Designing a small helical binder for an anti-sigma factor antagonist

An arginine on a loop, flanked in sequence by leucines, marks the site on our target, an anti-sigma factor antagonist from Verrucomicrobiota. It puts a positive charge right beside a hydrophobic patch.

The target sequence is: MSTVIDGHLDNGILRVKLDVNRMDAFAARDFKKQVDLIWSKDVKQVELDFKQVGFIDSSGVGALLGVYKRLTNTDGQVRLTSVQAPVQSVIELLRLHRIFKIEN

The starting design, a minibinder of 91 residues, is: QAAAAAFDDELFERIERFLRRHRPNVDPGMVRELVRILLALFMSGPDLFEELRDILDKAGPGDDPDDREFARDLDEIARVVREQAREAARQ

Folding the sequences together gives this model.
Amino acid sequence: MSTVIDGHLDNGILRVKLDVNRMDAFAARDFKKQVDLIWSKDVKQVELDFKQVGFIDSSGVGALLGVYKRLTNTDGQVRLTSVQAPVQSVIELLRLHRIFKIEN
Amino acid sequence: QAAAAAFDDELFERIERFLRRHRPNVDPGMVRELVRILLALFMSGPDLFEELRDILDKAGPGDDPDDREFARDLDEIARVVREQAREAARQ
């Protein structure tokens, strides 16, 4: 089955690979649904692999904020890995690097 | 609907000034796309924008230059967006 994400829980860390080139309105909708399906009370941190993602818009940003909000009550961190330059520019412009830990 | 068009142009210009002020070294090929992304973000609704500001306030200023000026500029754009939304609802 084709999915927008490929994720697994690893000792409290939900490791999610974004299997899309664009985090736009269509991808964001499916991302939210698929995160819901794999989310559990055992999730303490989230790691999002952005290697394939070359574009993000407001829908994508909203989806990322949704992940952040799920962890607010647990002080968990959201980490973004392999972030490409166009996406990193959007994140930094919005000061979102203050709430997402970017690791390239 | 000349008034609505004028508000959209003003908002676009405010967002462009915001981008140039807070990210002056952005690749020129990316400027228009980033302005459109920011415009779409602000126009998507005050709740998302207020949520972003509240989250950033809780996260603290960090080491970014002009964080206070950034917050003031963000608040001003949010005010213009709300005014345009109220104007559109009266139409």

Every structure and outcome here is computed by prediction, and none is measured.

That arginine is target R95, and at the start it forms salt bridges with binder D64 and D67. Helix 2 of the binder lies across target P86, V90, L93 and L94, while helix 3 reaches target Y68, K69 and I99. Each mutant is made from the running best and compared with it.

The first mutant changes L to N at position 34, in binder helix 2, and is predicted to improve binding. The leucine rests against target V90, whereas the asparagine hydrogen-bonds to target S89 and touches L93. An amide plausibly suits this spot because a serine hydroxyl sits among the hydrophobic side chains. Elsewhere, binder D66 gains a salt bridge to target R95. This mutant becomes the running best.

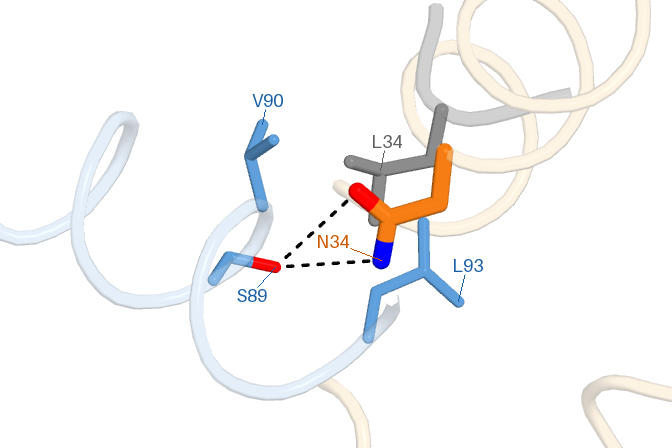
L to N at binder position 34, with the old side chain gray, the new one orange, and target S89, V90 and L93 blue. Dashes in these pictures mark polar contacts in a single prediction; the text follows the consensus of the predictions, so the two can differ.

Changing L to V at position 38, a turn further along, is predicted to impair binding. Both side chains touch target L93, though the bridge from binder D66 to target R95 disappears. Valine is shorter and less comfortable in a helix, which may be the cost. The leucine stays.

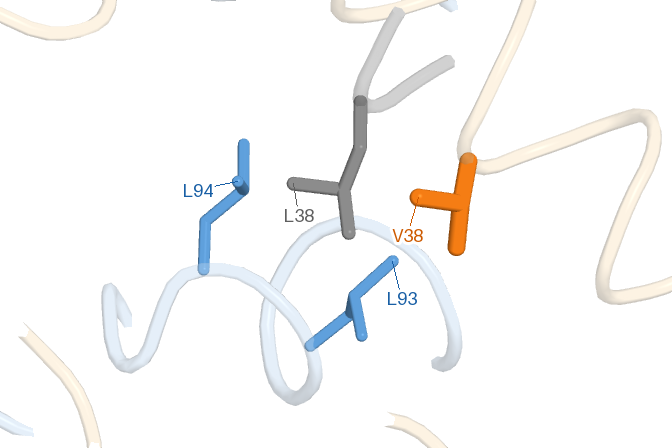
L to V at position 38, with target L93 and L94.

Next come L to S at position 41 and L to Y at position 52, a pair that is far inferior by the score. In the running best, binder L41 in helix 2 meets target S58 and L94, and binder L52 in helix 3 meets target L65 and L94. The mutant cannot be placed reliably on the target. Disturbed hydrophobic packing around L94 is a likely cause, but we cannot blame either change alone.

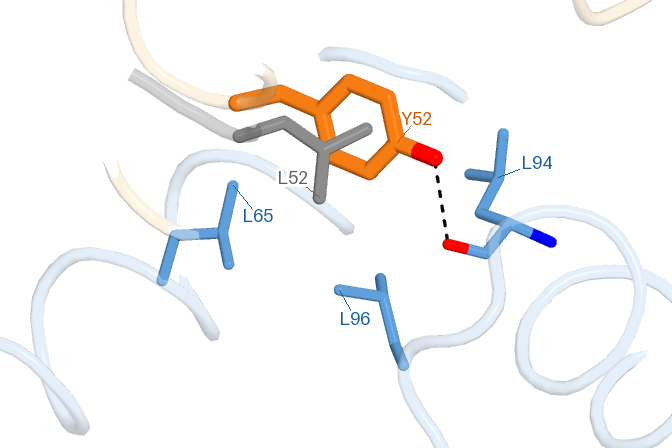
L to Y at position 52, with target L65, L94 and L96.

With F to I at position 42, in helix 2, the design is superior by the score. Neither side chain keeps a consistent contact with the target. Binder M30 gains target A85, while binder L38 and E51 lose target L93 and L65 respectively. These shifts do not clearly explain the gain. The isoleucine is carried forward.

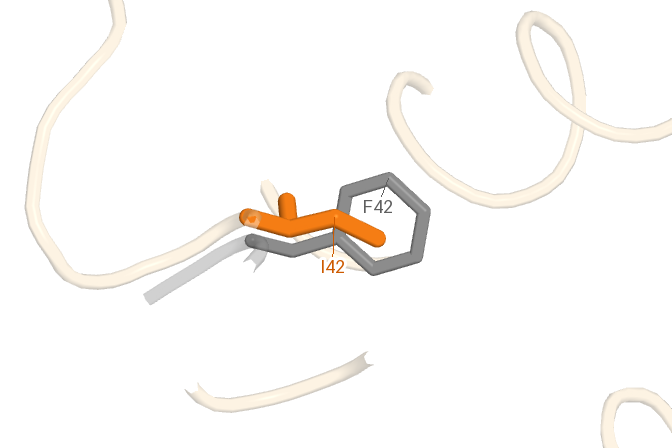
F to I at position 42, with no target residue near enough to draw.

R to V at position 23, in the loop after helix 1, is predicted to impair binding. The arginine forms a salt bridge with target E92, hydrogen-bonds to the backbone of S89, and lies along E92 and L93. Valine only grazes those last two, presumably because it lacks both the reach and the charged tip. We keep the arginine.

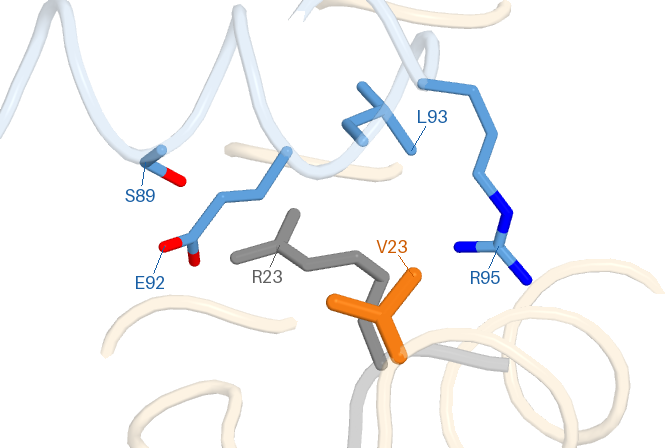
R to V at position 23, with target S89, E92, L93 and R95.

A helix 2 mutant combining M to E at position 30 with E to H at position 33 is inferior by the score. The methionine covers target A85 and P86, and its replacement keeps only P86. At position 33, a faint contact with target F55 becomes a fuller one, joined by a hydrogen bond to the backbone of I56. This mutant alone cannot separate the two effects, and neither change is kept.

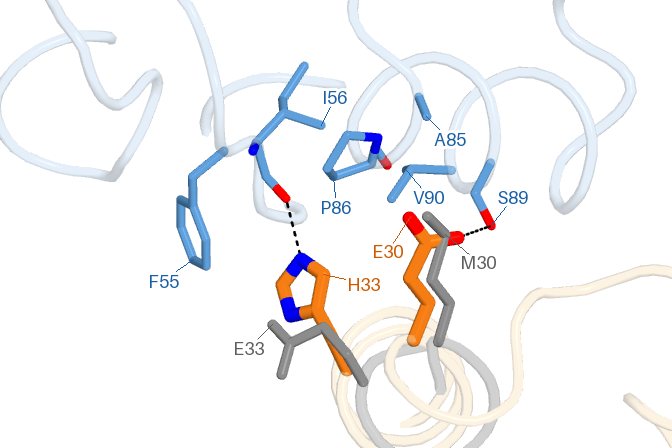
M to E at position 30 and E to H at position 33, with target residues including F55, I56, A85 and P86.

In helix 3, E to P at position 51 is predicted to impair binding. The glutamate lies against target K69 and pairs with its charge, while proline holds no lasting contact. Proline also lacks the backbone NH that a helix uses for hydrogen bonding, so both the lost bridge and a strained helix may matter. The glutamate remains.

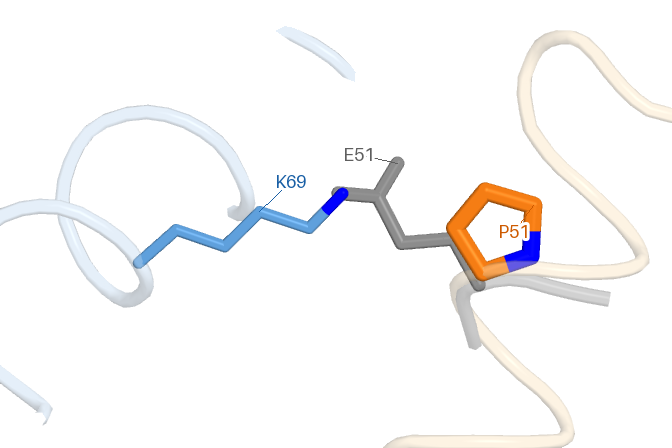
E to P at position 51, with target K69.

On its own, E to H at position 33 is about level with the running best. Histidine again engages target F55 and the I56 backbone, but binder L41 loses target S58 and L94, perhaps offsetting the gain. The change is not adopted. It does suggest that the earlier pair suffers from placing a charge at position 30, against nonpolar target residues.

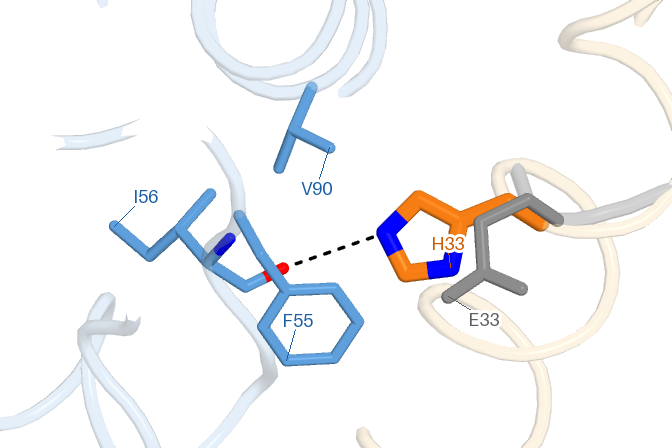
E to H at position 33, with target F55, I56 and V90.

The mutant with F to V at position 70, in helix 4, is inferior by the score. Either residue touches target R95, but among other shifts, binder R23 loses its salt bridge to target E92 and binder L52 leaves target L94. The large ring may help hold the surrounding interface in place, and it is retained.

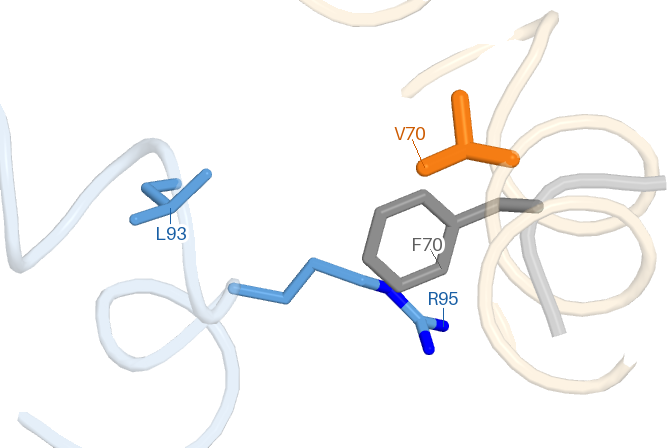
F to V at position 70, with target L93 and R95.

L to V at position 48, in helix 3, is predicted to impair binding. Leucine touches target S58, and valine touches G62 instead. The exchange alone says little, though shorter reach and poorer helix formation are reasonable suspects. The running best is unchanged.

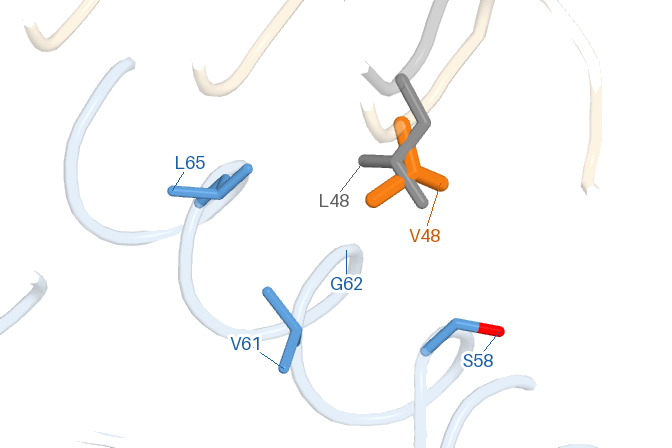
L to V at position 48, with target S58, V61, G62 and L65.

Together, V to A at position 26 and A to G at position 40 give a design that is inferior by the score. Loop position 26 loses its light touch on target S89, while position 40 skims target S58 as before. Glycine may loosen helix 2, or alanine may support the loop less well. Both changes are dropped.

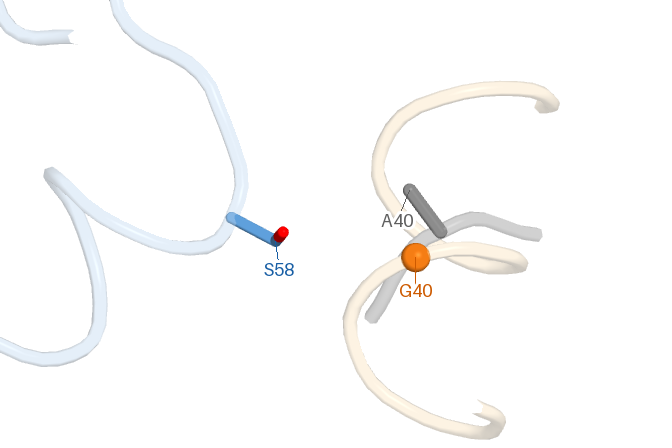
A to G at position 40, with target S58.

Changing I to R at position 55, in helix 3, is predicted to impair binding. Isoleucine nestles among target L65, Y68, K69 and I99. Arginine instead hydrogen-bonds to target Y68 and the backbone of R98, and the binder shifts, taking its M30 off target A85 and P86. The new bonds apparently do not repay the lost hydrophobic fit, so isoleucine stays.

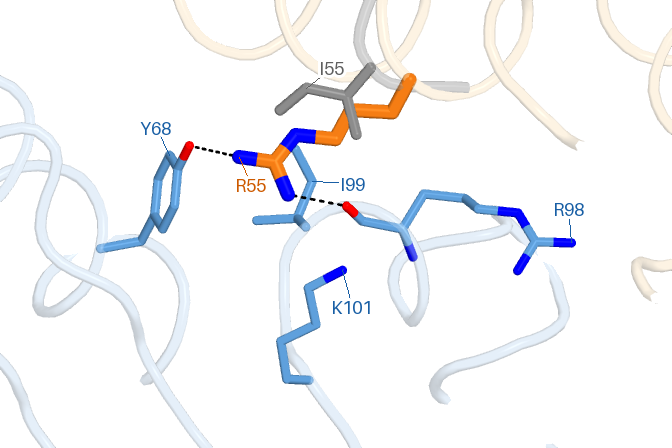
I to R at position 55, with the old binder laid onto the new pose, beside target Y68, R98, I99 and K101.

Pairing P to I at position 61 with Q to A at position 84 is predicted to improve binding. These positions, in a loop and helix 4 respectively, have no persistent target contact before or after, and binder L41 loses target S58. The contacts therefore do not explain the result. An effect on the binder's own fold is possible, though neither change can be credited alone. Both enter the running best.

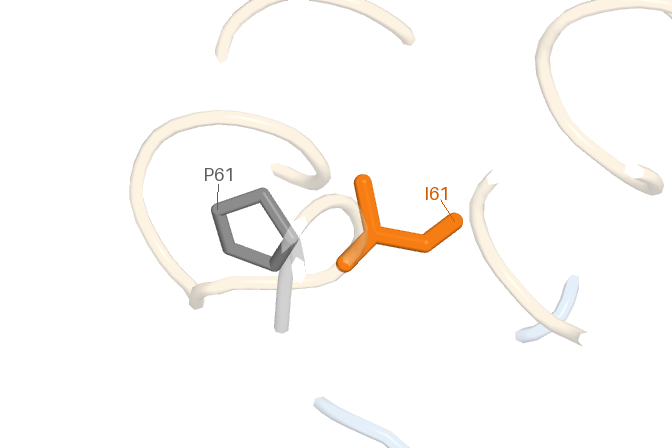
P to I at position 61, with no target residue near enough to draw.

H to W at position 22, in helix 1, is inferior by the score. Both rings only brush target R95, and binder L41 regains target S58. The added bulk makes no firmer contact, but the reason for the decline is unclear. Histidine is kept.

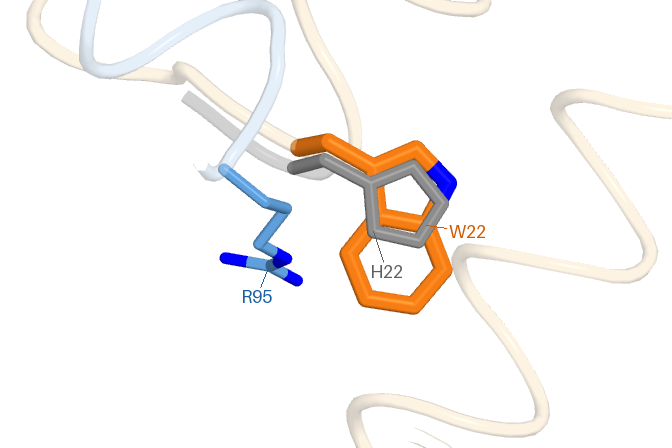
H to W at position 22, with target R95.

Made on the updated running best, E to H at position 33 leaves predicted binding essentially unchanged. Histidine once more meets target F55 and bonds to the I56 backbone. Binder M30 and I37 gain target S89 and L93 respectively, while binder L41 again loses target L94. Added contacts need not make a better design, and the change is set aside.

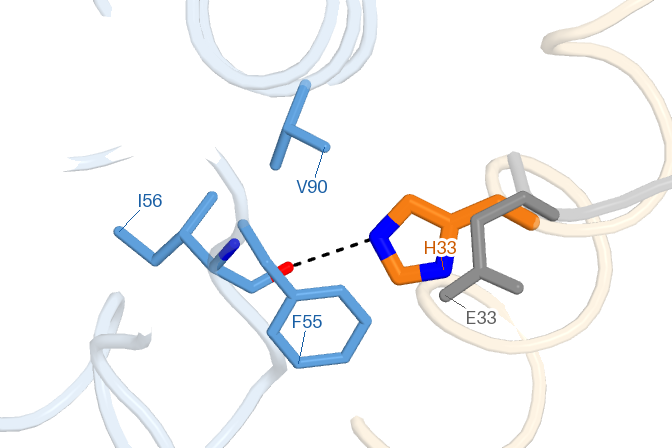
E to H at position 33, beside target F55, I56 and V90.

A mutant carrying M to E at position 30 and I to V at position 37 is predicted to impair binding greatly. Glutamate makes only glancing contact with target A85, P86 and S89, where methionine sits against the first two. Valine still meets target V90, with one carbon fewer. Weakening two neighboring supports on helix 2 may compound the harm, but the valine is never tested alone. Neither change is kept.

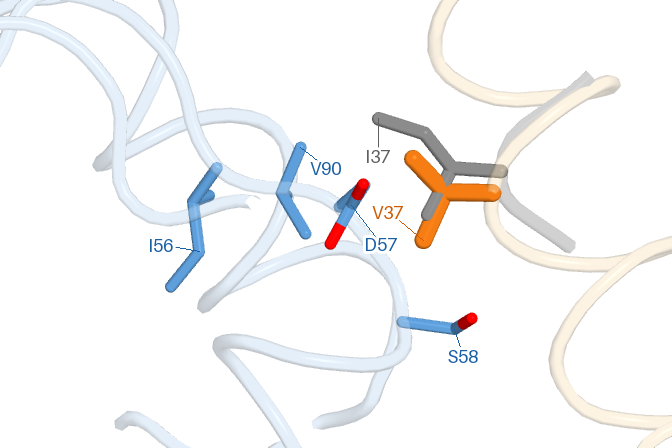
I to V at position 37, with target I56, D57, S58 and V90.

The overall best carries L to N at position 34, F to I at position 42, P to I at position 61 and Q to A at position 84. It is far superior to the start by the score, and its interface is predicted with confidence.

Its sequence is: QAAAAAFDDELFERIERFLRRHRPNVDPGMVRENVRILLALIMSGPDLFEELRDILDKAGIGDDPDDREFARDLDEIARVVREAAREAARQ

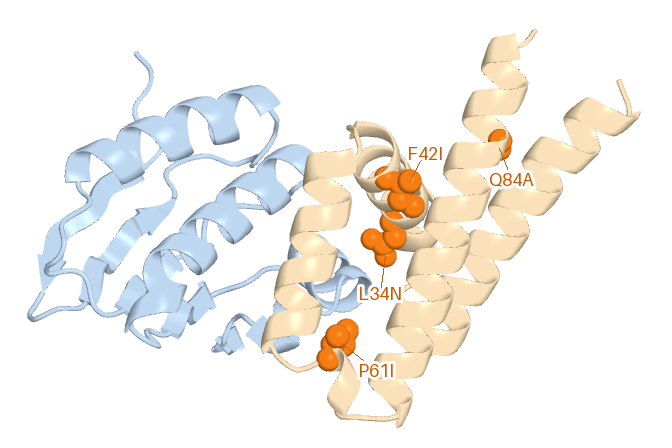
The final complex, with the target pale blue, the binder pale orange, and side chains that differ from the start as orange spheres.

For this target, the predictions favor a hydrophobic face built mainly from helices 2 and 3. Binder M30 covers target A85 and P86, binder I37 meets target V90, binder L41 and L52 share target L94, and binder I55 fits among target L65, Y68 and I99. Polar groups are favored where they have partners: binder N34 with target S89, binder R23 with target E92, and binder E51 with target K69. Binder D67 also pairs with target R95 and R98, though no mutant tests it.

The predictions disfavor shrinking binder L38, L48 or F70 to valine, stripping the charge and reach from position 23, and putting proline at 51, arginine at 55 or, probably, glutamate at 30. Away from the interface they favor isoleucine at 42, and isoleucine at 61 together with alanine at 84, so positions without direct contacts deserve attention too.